Target, a HEAT repeat domain-containing protein from Methanoregulaceae: MNAGLDHPGEGSSYEQWRTASEMEKEGRSAVAVLIHNLHSDDKWDRIAAADALGNIGDRNTTGPLAKLMLDRDHDVRFATAVALGKLGGATAMQALEQASRDSNHYVRLAAEEALSRLKDGLES

Starting antibody Fv, with heavy (HC) and light (LC) chains each numbered sequentially: VH: QVQLQQSGPGLVKPSGTLSLTCAVSGAVTEEDNQWSWVRQSPGRGLEWIGGISQGEGTGYSPSLKSRVTMSVDQPKNQFSLHLTSVTAADTAVYYCARNERRNEYWGQGTLVTVSS VL: DIQLTQSPSSLSVSVGDRVTITCRASQAIFFEIAWYQQKPGKAPKLLLYAPKRLQSGVPSRFSGSGSGTDFTLTISSLQPEDFATYYCQHDDEPNFFGGGTKVEIK

Predicted structure:
């Protein structure tokens, strides 16, 4: 389940969120479009794409998502940390370790939570 | 147990400077901490004044930015507020708060009255 | 600057009632909403943040929901110790509080 991620409320970004959710249902066939949207000028596009990629679960997308941890907007970095936590793998864990030192308090919490879950999975 | 103790004058003359100090005691965590000042008046409710965090630095309320300064004295574990050019509108209960990862602590509150 | 409008401003309720308080933001907020409880003469106490996460030690009868511009605090079955004033907060830079909702005994 998406921890802390809900659809946005009113505004121009609602249509974009709805479109990304429809692409999520398309699964891996939508991955190329979603990776493109990680570079959108609109932060809500970047957030929606990160969320959708995390839910799709294609580990080939951890590289593009790890780069998104450098985003200027802490909302985008938060969504990215959550998505990386869903994907897992060595690249995701490395990016999350960096995010645990993020300047933003909530991004640090999301990263630490994701790392804890991933480390528990490896030890089981 | 972590406790925040506030100190400072409760009466300030108009056009003067409001100065408060918040001291932390107990077993504190120095990592990932944030300090803030919040005030509360009958007509205005809770109002964030500003804060200092390790990761994000210092931020001030836009409405108070020109009159407020804050500082941390690390050796003494003390957090201070200075608000200049006060008027009756600055009469309020002033609270300090400290956030340490998932724990949040508040001072007891200090009523500051701006009056001749 | 983001304005937070809470409703209702007050309500009279009985122990056991389900209480719902809303917070409306003037602009979309992704996750940086917190809820505080304050009793007379006491400092505010953090209940919820981000907006569904419970602060440690807060009973599970408190829950948060919402996204975008509309956020809700719910108390599933009000207890005697829950009579207080509740504030929402946009916990970002700059930081803003809602006007408060006073929950009183009927």
């Amino acid at each position: 389940m998406n921890a802390g991620l809900d659809h946005p409320g009113e505004g121009s970004s609602y249509e974009q969120w709805r479109t990304a959710s429809e692409m999520e249902k398309e699964g891996r066939s939508a991955v190329a479009v979603l990776i493109h949207n990680l570079h959108s000028d609109d932060k809500w596009d970047r957030i929606a794409a990160a969320d959708a990629l995390g839910n799709i679960g294609d580990r080939n997308t951890t590289g593009p998502l790890a780069k998104l941890m450098l985003d200027r907007d802490h909302d985008v970095r938060f969504a990215t940390a959550v998505a990386l936590g869903k994907l897992g793998g060595a690249t995701a864990m490395q990016a999350l370790e960096q995010a645990s030192r993020d300047s933003n308090h909530y991004v640090r919490l999301a990263a630490e939570e994701a790392l804890s879950r991933l480390k528990d999975g490896l030890e089981s | 147990q972590v406790q925040l103790q506030q100190s400072g004058p409760g009466l300030v003359k108009p056009s003067g400077t409001l100065s408060l100090t918040c001291a932390v005691s107990g077993a504190v965590t120095e990592e990932d901490n944030q300090w803030s000042w919040v005030r509360q008046s009958p007509g205005r409710g809770l109002e964030w004044i500003g804060g200092i965090s390790q990761g994000e630095g210092t931020g001030y309320s836009p409405s108070l930015k020109s009159r407020v300064t804050m500082s941390v004295d690390q050796p003494k574990n003390q957090f201070s507020l200075h608000l200049t050019s006060v008027t009756a509108a600055d009469t309020a209960v002033y609270y300090c708060a400290r956030n340490e990862r998932r724990n949040e602590y508040w001072g007891q509150g200090t009523l500051v009255t701006v009056s001749s | 600057d983001i304005q937070l409008t809470q409703s209702p401003s007050s309500l009279s309720v009985s122990v056991g009632d389900r209480v719902t308080i809303t917070c409306r933001a003037s602009q979309a907020i992704f996750f940086e909403i917190a809820w505080y409880q304050q009793k007379p003469g006491k400092a505010p106490k953090l209940l919820l943040y981000a907006p569904k996460r419970l602060q440690s030690g807060v009973p599970s009868r408190f829950s948060g929901s919402g996204s975008g511009t509309d956020f809700t605090l719910t108390i599933s079955s009000l207890q005697p110790e829950d009579f207080a004033t509740y504030y929402c907060q946009h916990d970002d830079e700059p930081n803003f509080f809602g006007g408060g909702t006073k929950v009183e005994i009927k």

All structures and effects on binding here are computed predictions, not laboratory measurements.

## Mutant 1

Q: HC D32 forms a salt bridge with target R108, HC Q34 grazes target H105, and HC E56 hydrogen-bonds to target N104. Is predicted binding lower or higher after HC D32Q, Q34L and E56N?

A: Neither; essentially the same, so the starting design stays. HC Q32 still lies against target R108, while the other two positions lose contact. The lost polar bonds appear dispensable here.

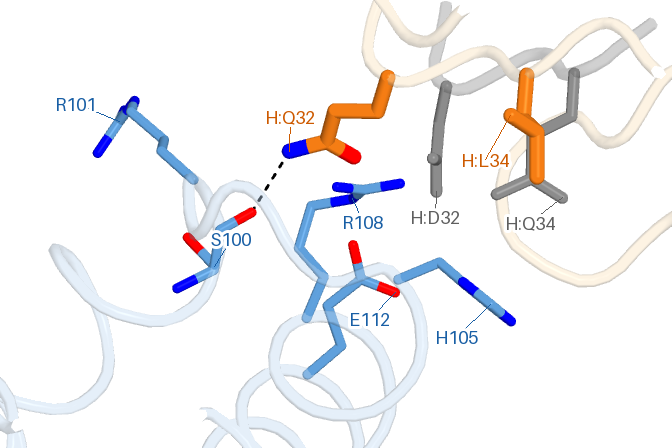
HC D32Q and Q34L near target H105 and R108, with old side chains gray, new ones orange and target residues blue. Here and below, any dashes link polar atoms that lie close in one sampled model; the description keeps to bonds found in a majority of the models.

## Mutant 2

Q: In CDR-L1, LC I29 brushes target W44, and LC F30 packs against target L5, W44, I47, D75 and A79. Gain, loss or no change from LC I29L and F30I?

A: A large predicted loss, with no reliable pose. Both substitutions preserve hydrophobicity, so altered branching may misshape the loop.

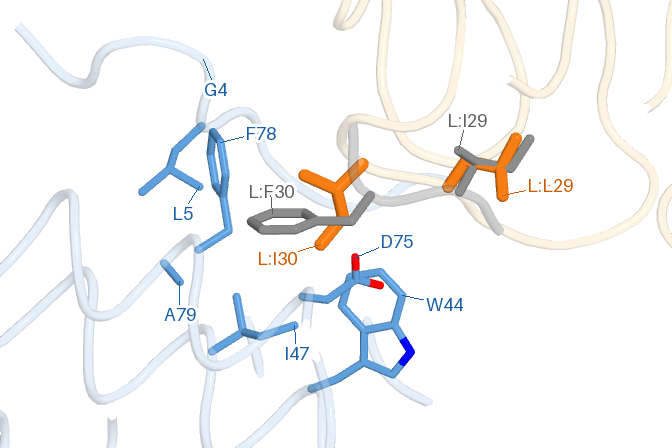
LC I29L and F30I overlaid on the earlier pose, near target W44 and I47.

## Mutant 3

Q: LC F31 contacts target D75, F78 and Y106, LC R53 pairs with target E113, and LC D91 hydrogen-bonds to target Y106. Is the LC F31W, R53Y, D91M mutant a stronger binder?

A: No, it is predicted to be much weaker, and its placement is uncertain. Tryptophan may crowd the site, and methionine cannot replace aspartate's hydrogen bond.

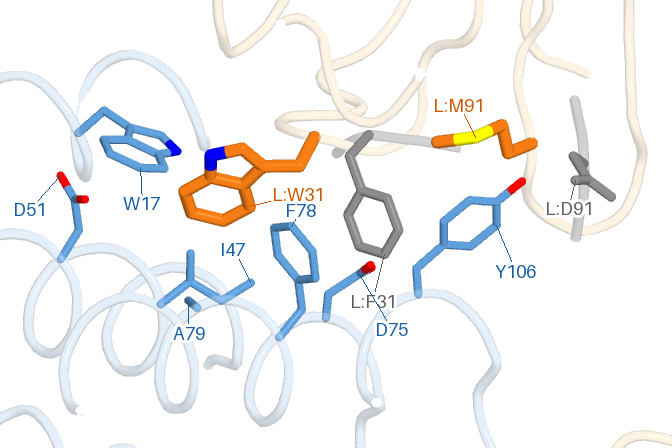
LC F31W and D91M near target F78 and Y106.

## Mutant 4

Q: HC E56 lies against target S103 and N104, and HC R102 against target L109. Does modelled binding fall or rise after HC E56T and R102I?

A: It falls, and no dependable pose emerges. HC E56's contacts were lost harmlessly in mutant 1, so these β-branched replacements may instead suit their loops poorly.

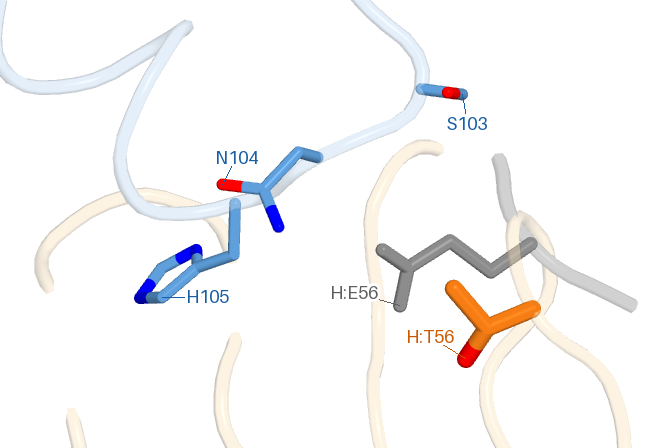
HC E56T beside target S103 and N104.

## Mutant 5

Q: In CDR-L3, LC D91 and D92 hydrogen-bond to target Y106 and H74, respectively. Gain, loss or no change from LC D91N and D92F?

A: A large computed loss, without a trustworthy pose. Removing both carboxylates probably weakens a polar anchor, though either substitution could be responsible.

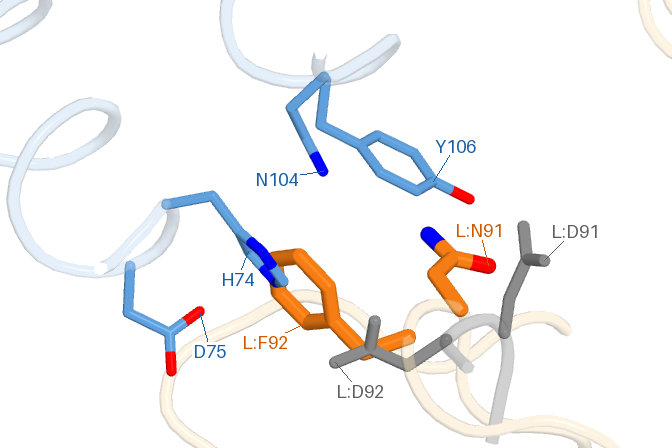
LC D91N and D92F overlaid on the earlier pose, near target H74 and Y106.

## Mutant 6

Q: LC F30 covers the patch around target W44 and I47, and LC R53 forms a salt bridge with target E113. Do LC F30A and R53Y make a stronger binder?

A: Yes, stronger by prediction, and this becomes the best design so far. LC A30 retains target W44 and D75, while LC Y53 skims target V82. LC F31 now reaches target I47 and A79, suggesting that alanine makes room for the neighboring ring, though credit belongs to the pair.

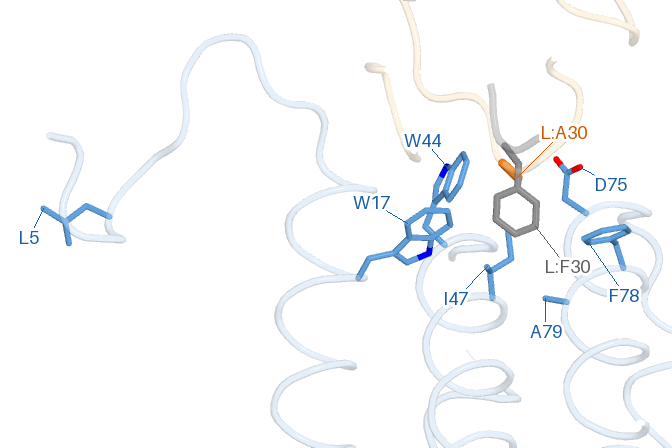
LC F30A near target W44, I47 and D75.

## Mutant 7

Q: HC R102 now pairs with target E113. LC Y49 packs against target Y106 and L109, and LC A50 against target F78 and Y106. Is predicted binding lower or higher after HC R102M with LC Y49N and A50N?

A: Much lower. HC M102 meets target L109 and LC N49 hydrogen-bonds to target Y106, but LC N50 loses target F78, and LC E32 loses its bond to target H74. Polar amides probably cover this hydrophobic surface poorly.

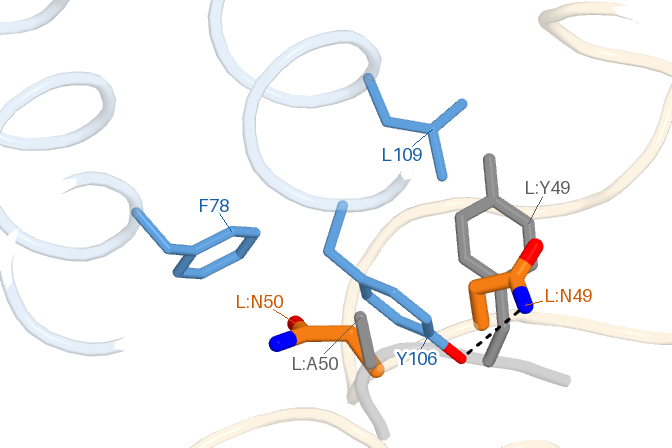
LC Y49N and A50N near target F78, Y106 and L109.

## Mutant 8

Q: HC G55 just reaches target S103, while LC A50 sits against target F78 and Y106. Gain, loss or no change from HC G55D and LC A50D?

A: A large predicted loss, leaving the pose unresolved. Burying a charge against aromatic rings is a plausible cause.

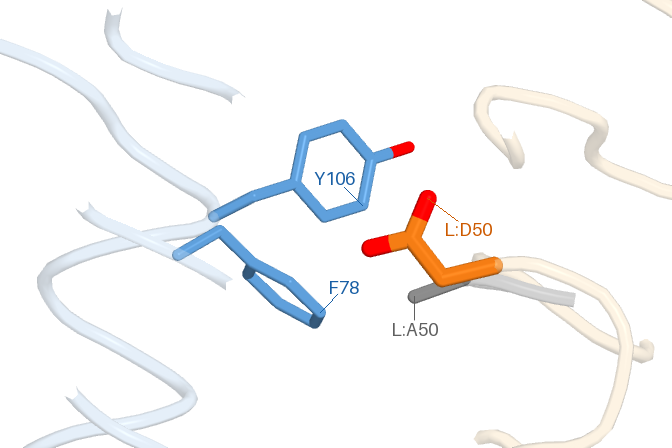
LC A50D overlaid on the earlier pose, near target F78 and Y106.

## Mutant 9

Q: HC E56 hydrogen-bonds to target N104. LC D92 bonds to target H74 but lies near the like-charged target D75. Does HC E56H with LC D92Y bind more strongly?

A: No, the model makes it far weaker and cannot place it reliably. As in mutant 5, a ring at LC 92 may cost more than relieving repulsion gains.

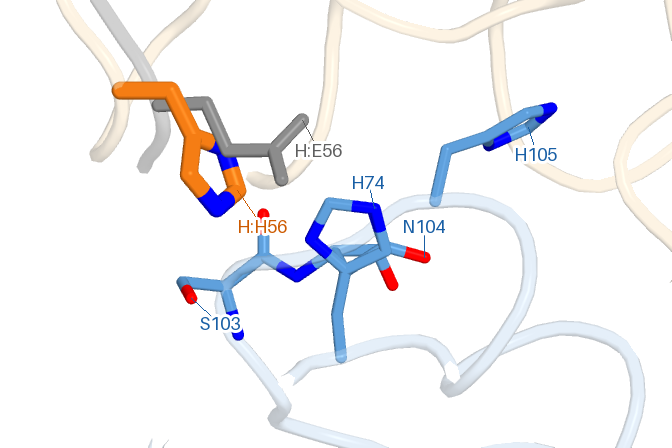
HC E56H overlaid on the earlier pose, near target S103 and N104.

## Mutant 10

Q: HC Q34 rests on target H105, HC G55 grazes target S103, and HC R101 brushes target H105, L109 and E112. Is expected binding lower or higher after HC Q34M, G55D and R101K?

A: Lower, so mutant 6 stands. HC M34 keeps target H105, HC D55 gains a salt bridge to target R108, and HC K101 only grazes target L109. The contacts do not clearly explain the decline.

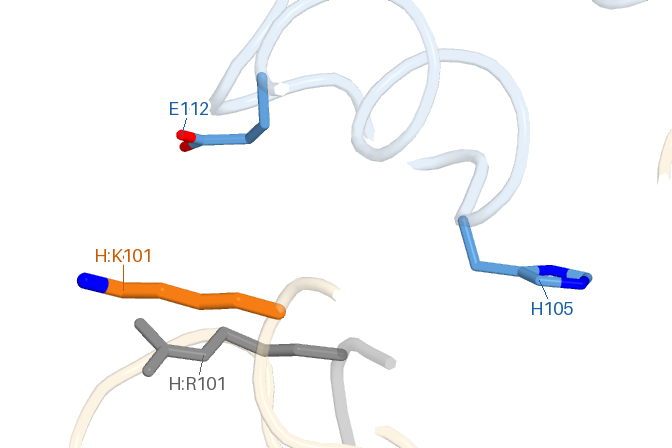
HC R101K near target H105 and E112.

## Mutant 11

Q: LC Y53 lightly touches target V82, and LC D92 hydrogen-bonds to target H74. Gain, loss or no change from LC Y53Q and D92N?

A: A large modelled loss, with no credible pose. Asparagine nearly matches aspartate in shape, so the charge may matter, although losing the tyrosine could also contribute.

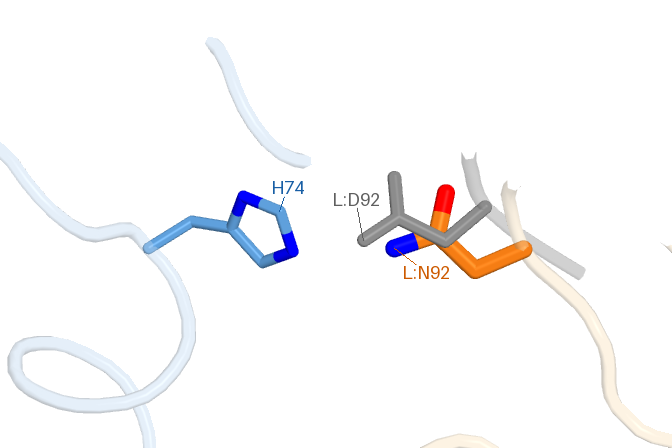
LC D92N beside target H74.

## Mutant 12

Q: HC D32 forms a salt bridge with target R108, and HC R101 makes only glancing contacts around target L109. Is the HC D32N, R101G mutant a stronger binder?

A: Yes, it is predicted to be stronger and becomes the best design so far. HC N32 stays against target R108 without the salt bridge, and HC G101 skims target L109. No new contact explains this; glycine may let CDR-H3 settle more comfortably.

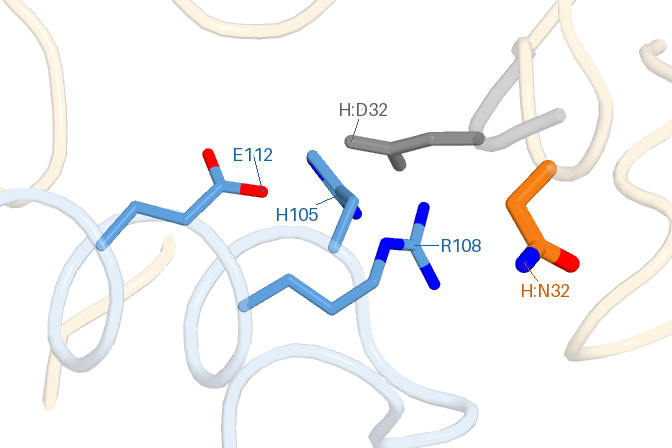
HC D32N near target H105, R108 and E112.

## Mutant 13

Q: HC N99 and E100 make no lasting target contact, and LC I33 grazes target Y106. Is computed binding lower or higher after HC N99W and E100A with LC I33F?

A: Neither; essentially the same, so mutant 12 stays. HC W99 packs against target H105 and L109, HC A100 remains out of contact, and LC F33 still only grazes target Y106. LC A50 loses target Y106, so gains and losses may cancel.

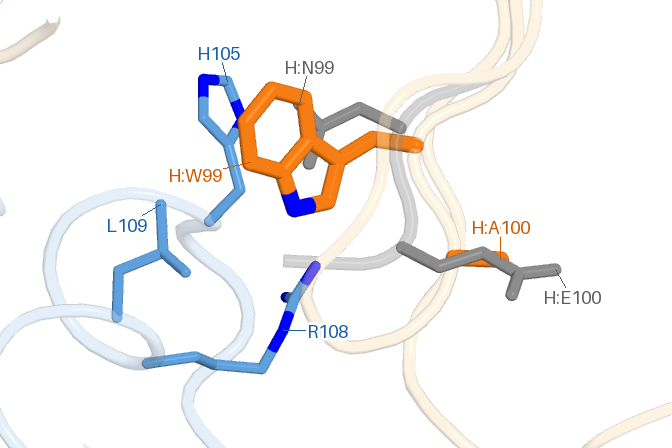
HC N99W and E100A near target H105 and L109, with the old binder overlaid on the new pose.

## Mutant 14

Q: HC S53 has no stable target contact, while LC I33 brushes target Y106. Gain, loss or no change from HC S53Q and LC I33F?

A: A predicted loss. HC Q53 hydrogen-bonds to the backbone of target S103, but HC E56 loses target N104, and LC F33 adds no contact. Glutamine may disturb CDR-H2, or phenylalanine may carry a cost that mutant 13 masked.

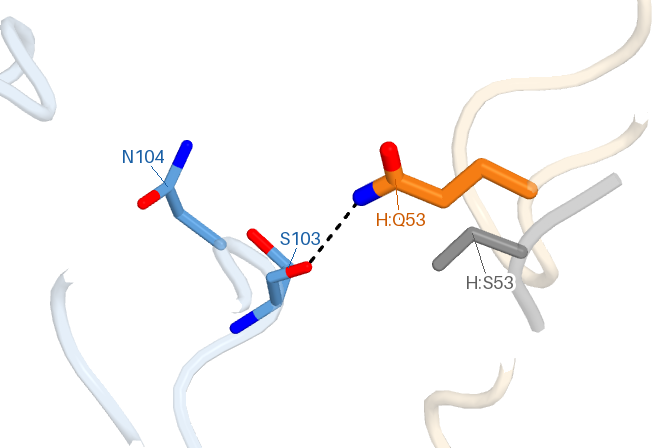
HC S53Q near target S103 and N104.

## Mutant 15

Q: HC N99 is out of contact, and HC R102 skims target L109, E112, E113 and S116. LC E32 hydrogen-bonds to target H74 but sits near the acidic target D75. Do HC N99W and R102L with LC E32S make a stronger binder?

A: Yes, stronger in the model, and the substitutions are kept. HC W99 packs against target H105 and L109, and HC L102 against target R108, L109 and E112. LC S32 hydrogen-bonds to both target H74 and D75, and the HC G101 backbone bonds to target R108. Fuller packing and relieved repulsion probably both help.

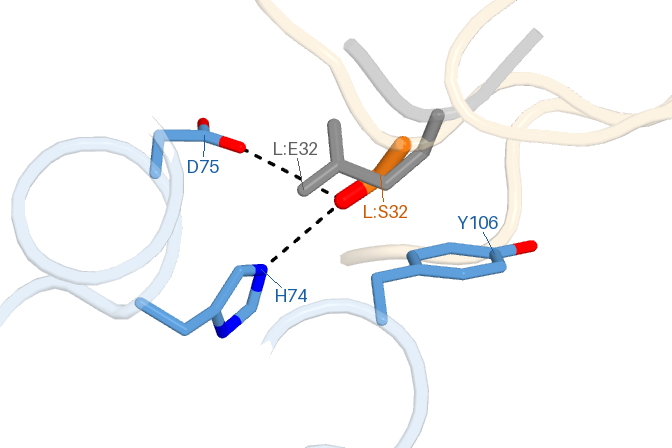
LC E32S near target H74, D75 and Y106.

## The resulting design

Mutant 15 is the best overall, with a confidently modelled interface and far stronger predicted binding than the start. It carries HC D32N, N99W, R101G and R102L, plus LC F30A, E32S and R53Y.

Final sequence: VH: QVQLQQSGPGLVKPSGTLSLTCAVSGAVTEENNQWSWVRQSPGRGLEWIGGISQGEGTGYSPSLKSRVTMSVDQPKNQFSLHLTSVTAADTAVYYCARWEGLNEYWGQGTLVTVSS VL: DIQLTQSPSSLSVSVGDRVTITCRASQAIAFSIAWYQQKPGKAPKLLLYAPKYLQSGVPSRFSGSGSGTDFTLTISSLQPEDFATYYCQHDDEPNFFGGGTKVEIK

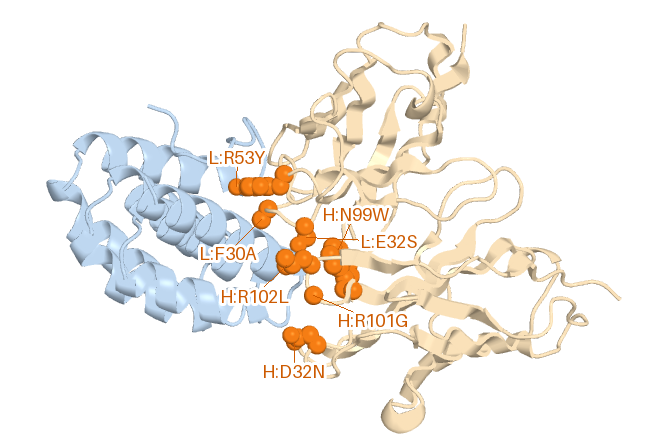
The final complex, with the target pale blue, the binder pale orange and substituted side chains as orange spheres.

## What this target wants

No substitution was tried alone, so these preferences are inferred from combinations.

The predictions favor hydrophobic cover on two patches. Around target I47, F78 and A79, that means a small LC A30 beside an aromatic LC F31, with LC A50 and Y53 against target F78. Around target H105 and L109, it means HC W99 and L102, supported by LC Y49 and a flexible HC G101.

Between the patches, they favor short polar side chains: LC S32 for target H74 and D75, LC D91 for target H105 and Y106, and LC D92 for target H74.

They argue against replacing either aspartate, putting polar residues at LC 49 or 50, and introducing aspartate at HC 55. The starting salt bridges to target R108, E112 and E113 appear expendable, and a new polar bond alone does not ensure stronger predicted binding.